The surface that the binder covers on the DUF2690 domain-containing protein of Streptomyces sp. NWU339 is built from strands and loops, with aromatic side chains set among polar and charged ones. The binder is a 66-residue miniprotein with three helices. All structures and outcomes here are computer predictions, judged by a model's assessment of the interface, and none is measured.

Target sequence: MPTAHCRDESCFGIDPKYAICKEDAATYCTGTAHSVLVELRFSSTCQAAWAEMSGTSQGDVVRVTNNAGRSRPYTQQWGRDAHTTMVEARNPDAAACARTPRGEVCATKPATTSTAPTPGLGQPVPAERARCPRIRERCITAVQRRA

Starting binder: MPELPKMSDWPKFKDQDDFYEFLDRIGGPEAEAYYLAFQQEQQKTAEENARQDAEYASSKGLKPAA

Backbone model:
């Protein structure tokens, strides 16, 4: 498959495997629970983000949602991990969550060590300065329910 | 467009990366057909999940997930 050169909205729905974005991507946010790891991946070159989950099973769903509310879900088909296609994002203003039968896990903690490629085109934001927004979907849990 | 194999006839892939490596090995129109079928299945699953989420949220008086 040819490698896509996309930026911003043109990255929406493109798999990072087939995009230049994977080459400068780094993990900006993480979350762990239920033996599941969720990562928010961000490419400064592409201004795009995606979500990865691991420790997971077939049928588990990983999702990335940007601050405009655009989402890309992926349902794991194989193995013990999965990742989504991309959404446009800046700094990276996006959220990454996994849903499993054991519960929901979201990447709410800034990564302590960035694994970003050596700086060049599109200097990445340091992971300690990343904003890892609360997931609005977490607000529909028991705390918000009327009944 | 190349003839699409039934999903039941697909090789058993180890993980998502193994599927992508398979596509890279076979290449050409056949790989494109596999990728399209995979994307269509993902879209179908996403639509079903969204329908179920909306039905659940409605039954609880909650806002559907985006």
């Amino acid at each position: 498959m040819p490698t896509a050169h996309c930026r911003d909205e043109s990255c929406f729905g493109i798999d990072p495997k087939y995009a230049i974005c994977k080459e400068d991507a780094a993990t900006y946010c993480t979350g762990t629970a239920h033996s599941v790891l969720v990562e928010l991946r961000f490419s400064s070159t592409c201004q795009a983000a995606w979500a990865e989950m691991s420790g997971t099973s077939q049928g588990d769903v990983v999702r990335v949602t940007n601050n405009a509310g655009r989402s890309r879900p992926y349902t794991q088909q194989w193995g013990r991990d999965a990742h989504t296609t991309m959404v446009e994002a800046r700094n990276p203003d996006a959220a990454a969550c996994a849903r499993t039968p054991r519960g929901e896990v979201c990447a709410t903690k800034p990564a302590t060590t960035s694994t970003a490629p050596t700086p060049g085109l599109g200097q990445p934001v340091p992971a300690e300065r990343a904003r890892c927004p609360r997931i609005r979907e977490r607000c529909i849990t028991a705390v918000q329910r009327r009944a | 467009m190349p003839e699409l194999p039934k999903m039941s006839d697909w090789p058993k892939f180890k993980d998502q990366d193994d599927f992508y490596e398979f596509l890279d090995r076979i290449g050409g129109p056949e790989a494109e057909a596999y990728y399209l079928a995979f994307q269509q299945e993902q879209q179908k699953t996403a639509e079903e999940n969204a329908r179920q989420d909306a039905e659940y949220a409605s039954s609880k008086g909650l806002k559907p997930a985006a």

At the outset, the binder's Phe13, Phe19 and Phe38 gather around the target's Trp78. Its first helix also meets target Tyr18 and His83, its second lies along Tyr74 and Thr75, and its third reaches Arg99. Each mutant is made from the best design so far and compared with it, and every change is to the binder.

The first mutant is Thr45→Glu + Ala65→Glu. Thr45, in the second helix, rests against target Thr75, while Ala65, in the tail, has no lasting contact. The pair is predicted to impair binding. Glu45 still meets Thr75 and Glu65 stays free, but the binder shifts. A carboxylate may be costly to shield from water beside Thr75, though either change could be responsible.

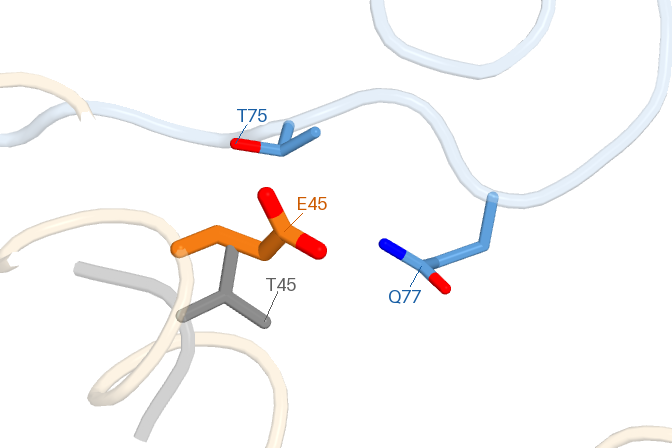
Thr45→Glu beside target Thr75 and Gln77, with the old side chain in gray, the new one in orange and target residues in blue. Throughout, dashed lines are the polar contacts of just the one model drawn; the discussion ignores those that don't recur across predictions.

Asp15→Asn + Tyr20→His alters a loop aspartate that sits near the like charge of target Asp81, and a first-helix tyrosine that lies against target Asp15, Lys17 and Tyr18, hydrogen-bonding to the aspartate. Predicted binding is essentially unchanged. Asn15 only grazes the target, and His20 hydrogen-bonds to target Asp15 and Tyr18. Any relief of repulsion may be small, or offset by the smaller ring at position 20. The starting design stays.

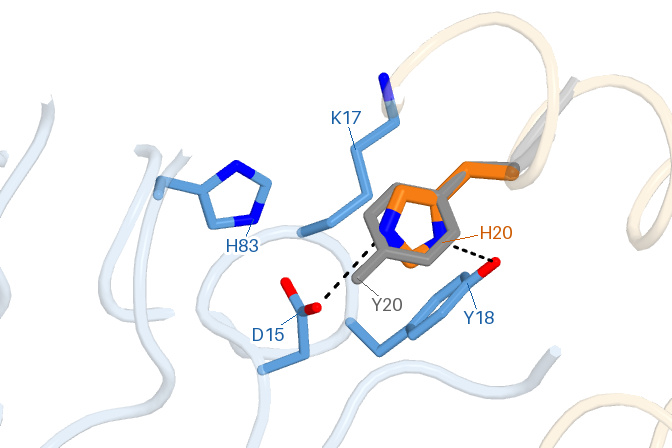
Tyr20→His among target Asp15, Lys17, Tyr18 and His83.

Phe13→Tyr adds a hydroxyl to a loop residue whose ring leans on target Trp78. The calculation strongly disfavors it, and the model can no longer place the binder reliably. Since this is the only change, the inference is that the site has little tolerance for extra length or polarity at the ring's tip.

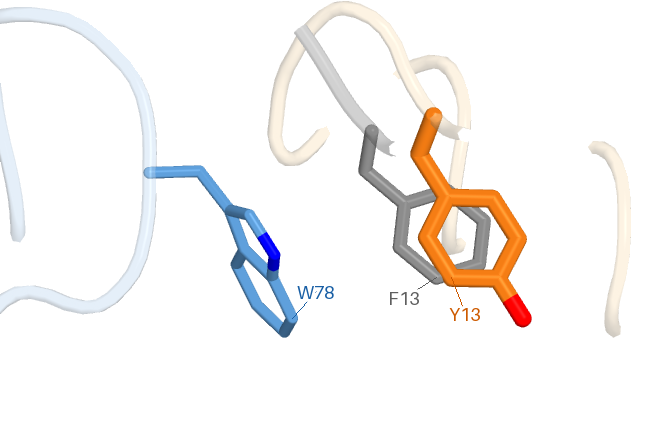
Phe13→Tyr next to target Trp78, with the mutant laid onto the earlier pose.

In Ala46→Leu + Tyr56→Phe, the second-helix alanine just brushes target Pro73, and the third-helix tyrosine just brushes target Arg145. This mutant is inferior by the score. Leu46 settles against Pro73 and binder Tyr20 gains target His83, but Phe56 finds no stable partner and the salt bridge from binder Asp53 to target Arg99 disappears. The added packing apparently fails to repay a disturbance of the third helix.

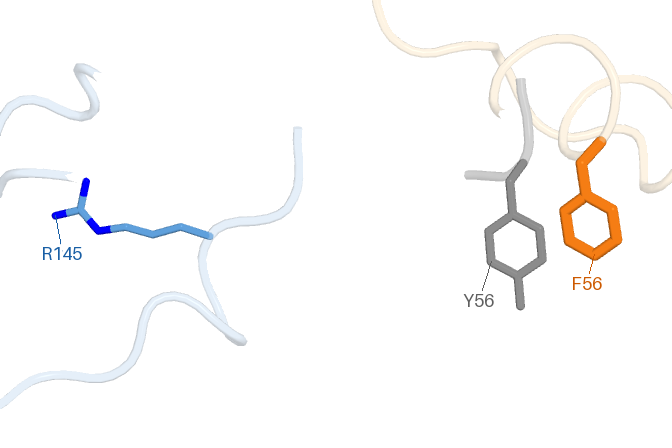
Tyr56→Phe near target Arg145.

Asp15→Ser + Thr45→His again replaces the aspartate near target Asp81 and the threonine on target Thr75. Predicted binding is improved, and both changes are carried forward. Ser15 makes only glancing contacts, and His45 lies on Thr75. Binder Phe38 and Gln42 now engage target Gln77, although a backbone hydrogen bond from binder Lys14 to target Gly79 is lost. Removing the charge at position 15 brought no net gain in the asparagine mutant, so the histidine or the particular fit of serine may matter, but neither is tested alone.

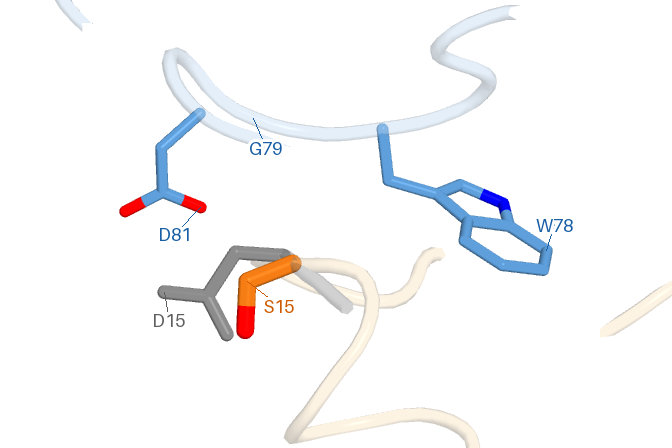
Asp15→Ser near target Trp78, Gly79 and Asp81.

Gln42→Phe + Ala46→Ile puts larger hydrophobic groups on successive turns of the second helix. Gln42 rests on target Tyr74 and hydrogen-bonds to Gln77 and the backbone of Thr75, while Ala46 skims Pro73. The mutant is far less likely to bind, by the model, and has no dependable pose. Phenylalanine cannot reproduce the amide's hydrogen bonds, and branched isoleucine may crowd the strand.

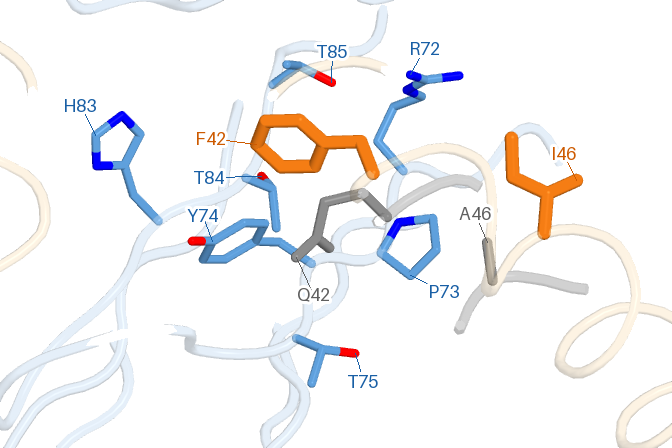
Gln42→Phe + Ala46→Ile along target Pro73, Tyr74 and Thr75, with His83 nearby.

Phe13→His + Tyr56→Phe changes the ring on target Trp78 and a tyrosine that now lies against target Arg146. The result is inferior by the score. His13 keeps the contact with Trp78, and Phe56 moves to target Val143. A smaller, more polar ring is plausibly a poorer partner for tryptophan, but Phe56 has now appeared in two disfavored mutants and may share the cost.

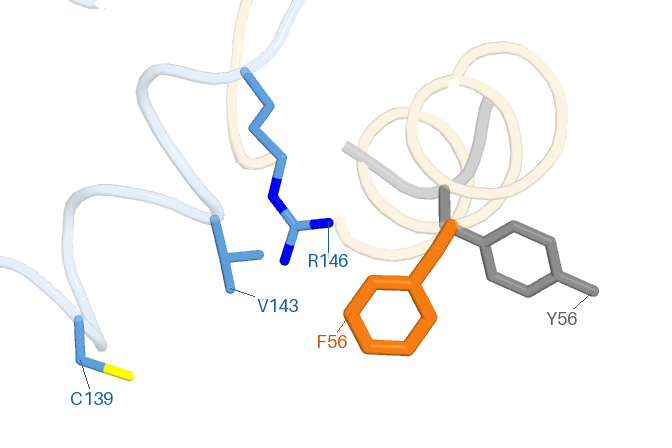
Tyr56→Phe among target Cys139, Val143 and Arg146.

Tyr20→His + His45→Asp replaces the tyrosine against target Asp15, Lys17 and Tyr18, together with the histidine on target Thr75. The combination is predicted to impair binding severely, and no trustworthy arrangement emerges. Because His20 was tolerated earlier, suspicion falls on Asp45, which is short, charged and a poor helix former.

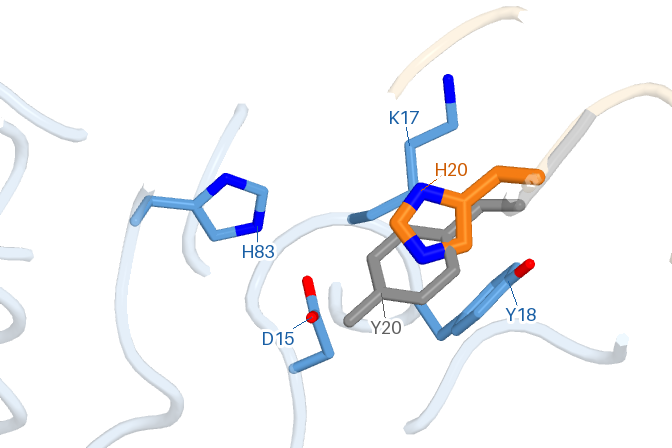
Tyr20→His by target Asp15, Lys17, Tyr18 and His83, with the mutant superimposed on the earlier pose.

Phe13→Leu + Gln16→Lys involves the ring on target Trp78 and a first-helix glutamine that nestles against target Tyr74 and His83, hydrogen-bonding to both the side chain and backbone of the histidine. Predicted binding is sharply reduced. The binder docks differently, with Leu13 at target Gln58 and Gly79, and Lys16 on Trp78. Lysine cannot both donate and accept hydrogen bonds as an amide does, and losing that ability along with the ring probably unseats this region.

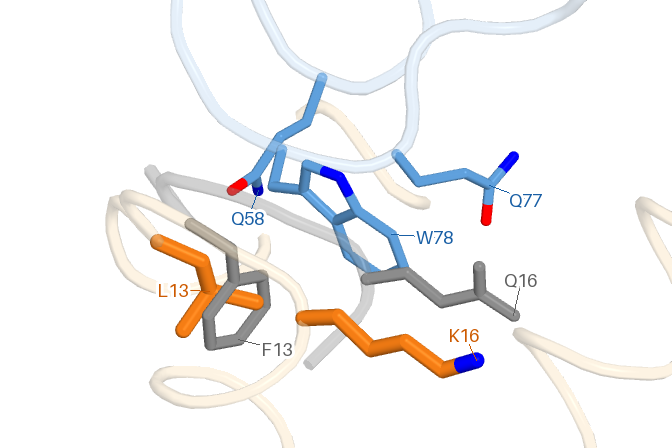
Phe13→Leu + Gln16→Lys near target Gln58, Gln77 and Trp78, with the old binder laid onto the new pose.

In Phe19→Met + Ala57→Gln, the first-helix phenylalanine is another partner of target Trp78, while the third-helix alanine has no regular contact. The calculation disfavors the pair. Met19 still touches Trp78 and Gln57 remains unengaged, but the binder slides. Its Met7 and Trp10 reach Trp78 and its Tyr20 hydrogen-bonds to target His83, while its contacts with Gln77 vanish. A flexible chain may fix the position less well than a rigid ring.

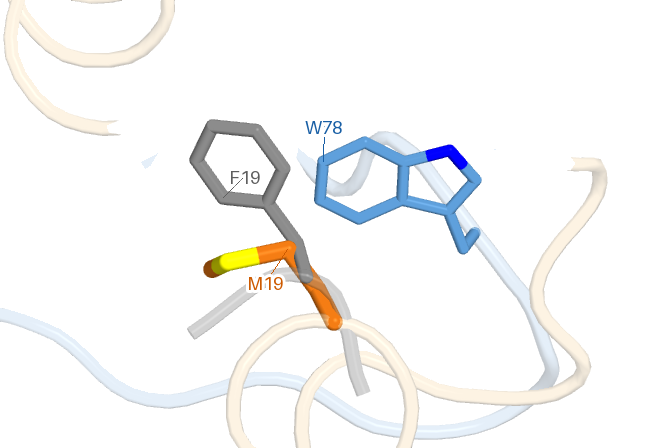
Phe19→Met against target Trp78.

Asp17→Gln + Asp24→Trp removes two acids from the first helix. Asp17 lightly touches target His83, and Asp24 hydrogen-bonds to the backbone of target Met1. By the model, this mutant is much less likely to bind. It adopts another pose, in which neither new residue holds on to the target. The lost hydrogen bond may contribute, but such modest contacts do not explain so large an effect.

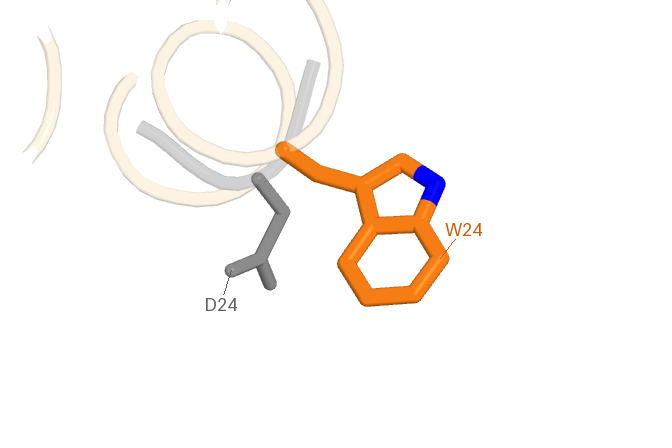
Asp24→Trp, with the old binder laid onto the new pose and no target residue close enough to be drawn.

Gln16→Lys + His45→Asp exchanges the glutamine at target Tyr74 and His83 and the histidine at target Thr75 for charged residues. It is greatly inferior by the score, and its placement is uncertain. Each change has already appeared in a strongly disfavored mutant, which suggests that both sites suit neutral side chains, although their effects cannot be separated.

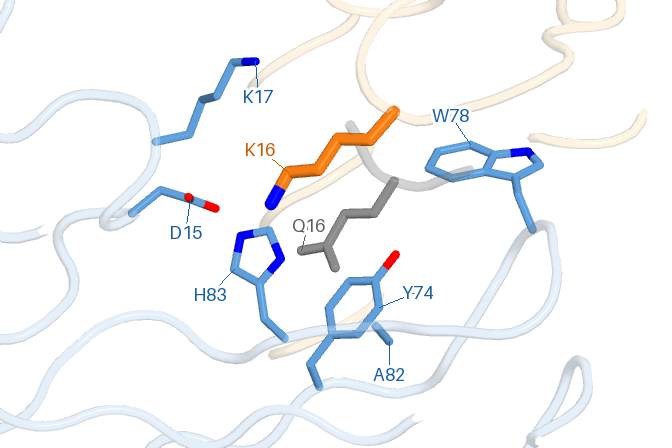
Gln16→Lys among target Tyr74, Trp78 and His83, with the mutant overlaid on the earlier pose.

Asp24→Leu + His45→Asn alters the hydrogen-bond partner of target Met1 and the ring on target Thr75. Predicted binding falls steeply, and the model settles on no convincing complex. Leucine cannot make the aspartate's hydrogen bond, and asparagine offers less packing surface than histidine. As asparagine is neutral, added negative charge cannot account for every setback involving position 45, though Leu24 could be the cause here.

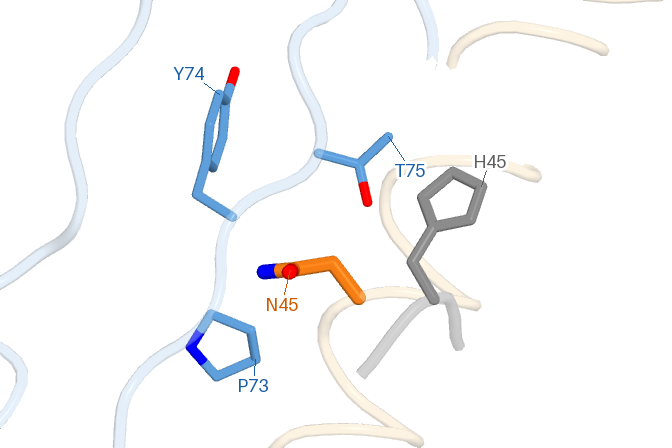
His45→Asn beside target Pro73, Tyr74 and Thr75.

Tyr20→Phe + Asn49→Met replaces two hydrogen-bonding side chains. Tyr20 bonds to target Asp15 within its patch of contacts, and Asn49, in the second helix, bonds to target Arg99. The mutant is favored by the calculation and becomes the best design so far. Phe20 retains target Asp15, Lys17 and Tyr18 and adds His83, while Met49 lies across target Val61 and Pro73. Covering nonpolar surface appears to outweigh the lost hydrogen bonds, though the credit belongs to the pair.

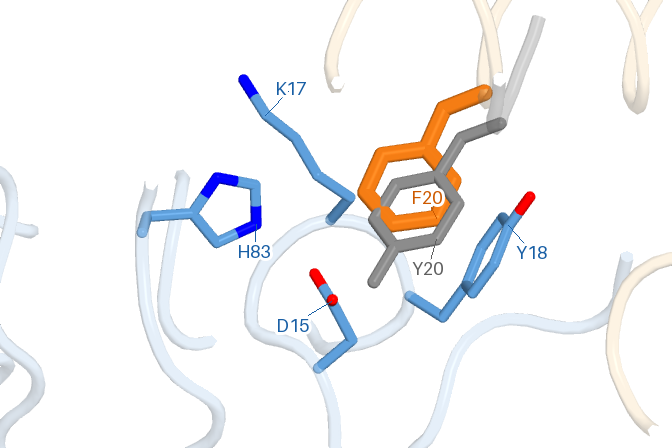
Tyr20→Phe among target Asp15, Lys17, Tyr18 and His83.

Asp53→Pro takes away the third helix's salt bridge to target Arg99 and stiffens the backbone. It is predicted to improve binding and is kept. Pro53 has no persistent contact of its own, but the pose adjusts: binder Ala46 closes on target Pro73, Tyr56 hydrogen-bonds to Thr75, and Leu62 rests on Arg99. The proline probably acts indirectly, redirecting the chain so that other residues reach the target.

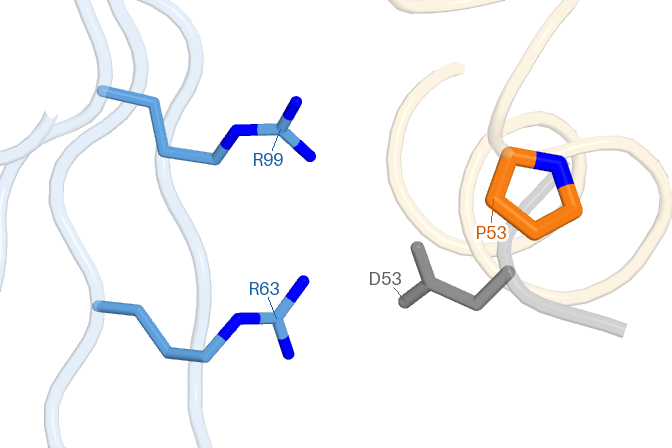
Asp53→Pro near target Arg63 and Arg99.

Gln42→Lys + Lys63→Arg changes the glutamine that engages target Tyr74, Thr75 and Gln77, and a tail lysine that lies against target Arg102 and Gly103 while its backbone hydrogen-bonds to Arg99 and Thr100. Predicted binding is greatly reduced, with no well-defined pose. Arginine preserves the charge and could keep the backbone bonds, so losing the amide at position 42 is the likelier cause, consistent with the Phe42 mutant.

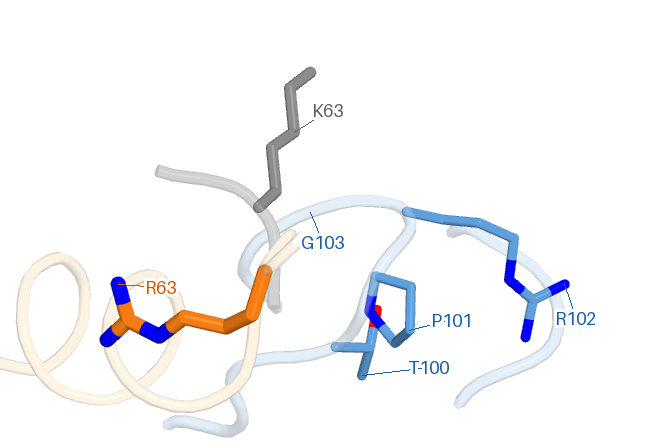
Lys63→Arg beside target Thr100, Pro101, Arg102 and Gly103, with the mutant laid onto the earlier pose.

The best design overall carries Asp15→Ser + Tyr20→Phe + Thr45→His + Asn49→Met + Asp53→Pro. It is far superior to the start by the score, and its interface is predicted with confidence.

Final binder: MPELPKMSDWPKFKSQDDFFEFLDRIGGPEAEAYYLAFQQEQQKHAEEMARQPAEYASSKGLKPAA

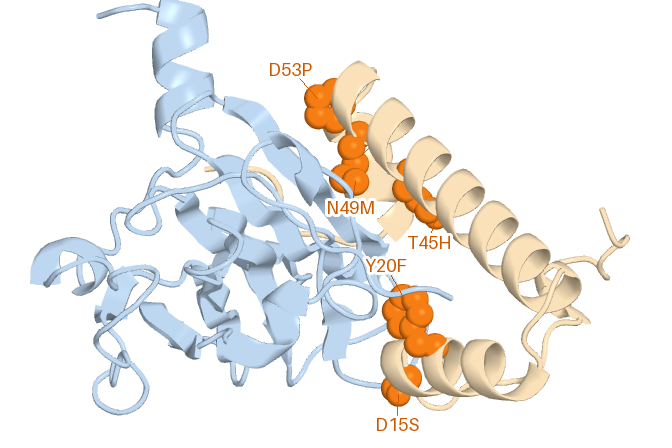
The whole final complex, with the target in pale blue, the binder in pale orange and the side chains that differ from the start as orange spheres.

The predictions favor a binder that surrounds target Trp78 with phenylalanines at positions 13, 19 and 38, and sets another at position 20 against target Tyr18 and His83. They favor glutamines at 16 and 42, whose amides hydrogen-bond to target His83 and to Thr75 and Gln77, respectively. Along the strands, the preferred design has histidine at 45 on target Thr75, and a small alanine at 46 with methionine at 49 over target Pro73. A small neutral residue at 15 faces target Asp81, and proline at 53 accompanies a pose in which Tyr56 and the tail both engage the target.

The calculation argues most directly against a hydroxyl on Phe13. On the less certain evidence of paired changes, it also discourages lysine in place of either glutamine, an acid or asparagine at 45, bulk at 42 and 46, methionine at 19, phenylalanine at 56, and hydrophobic replacements for Asp24. The salt bridge to target Arg99, by contrast, is predicted to be dispensable when the binder gains contacts elsewhere.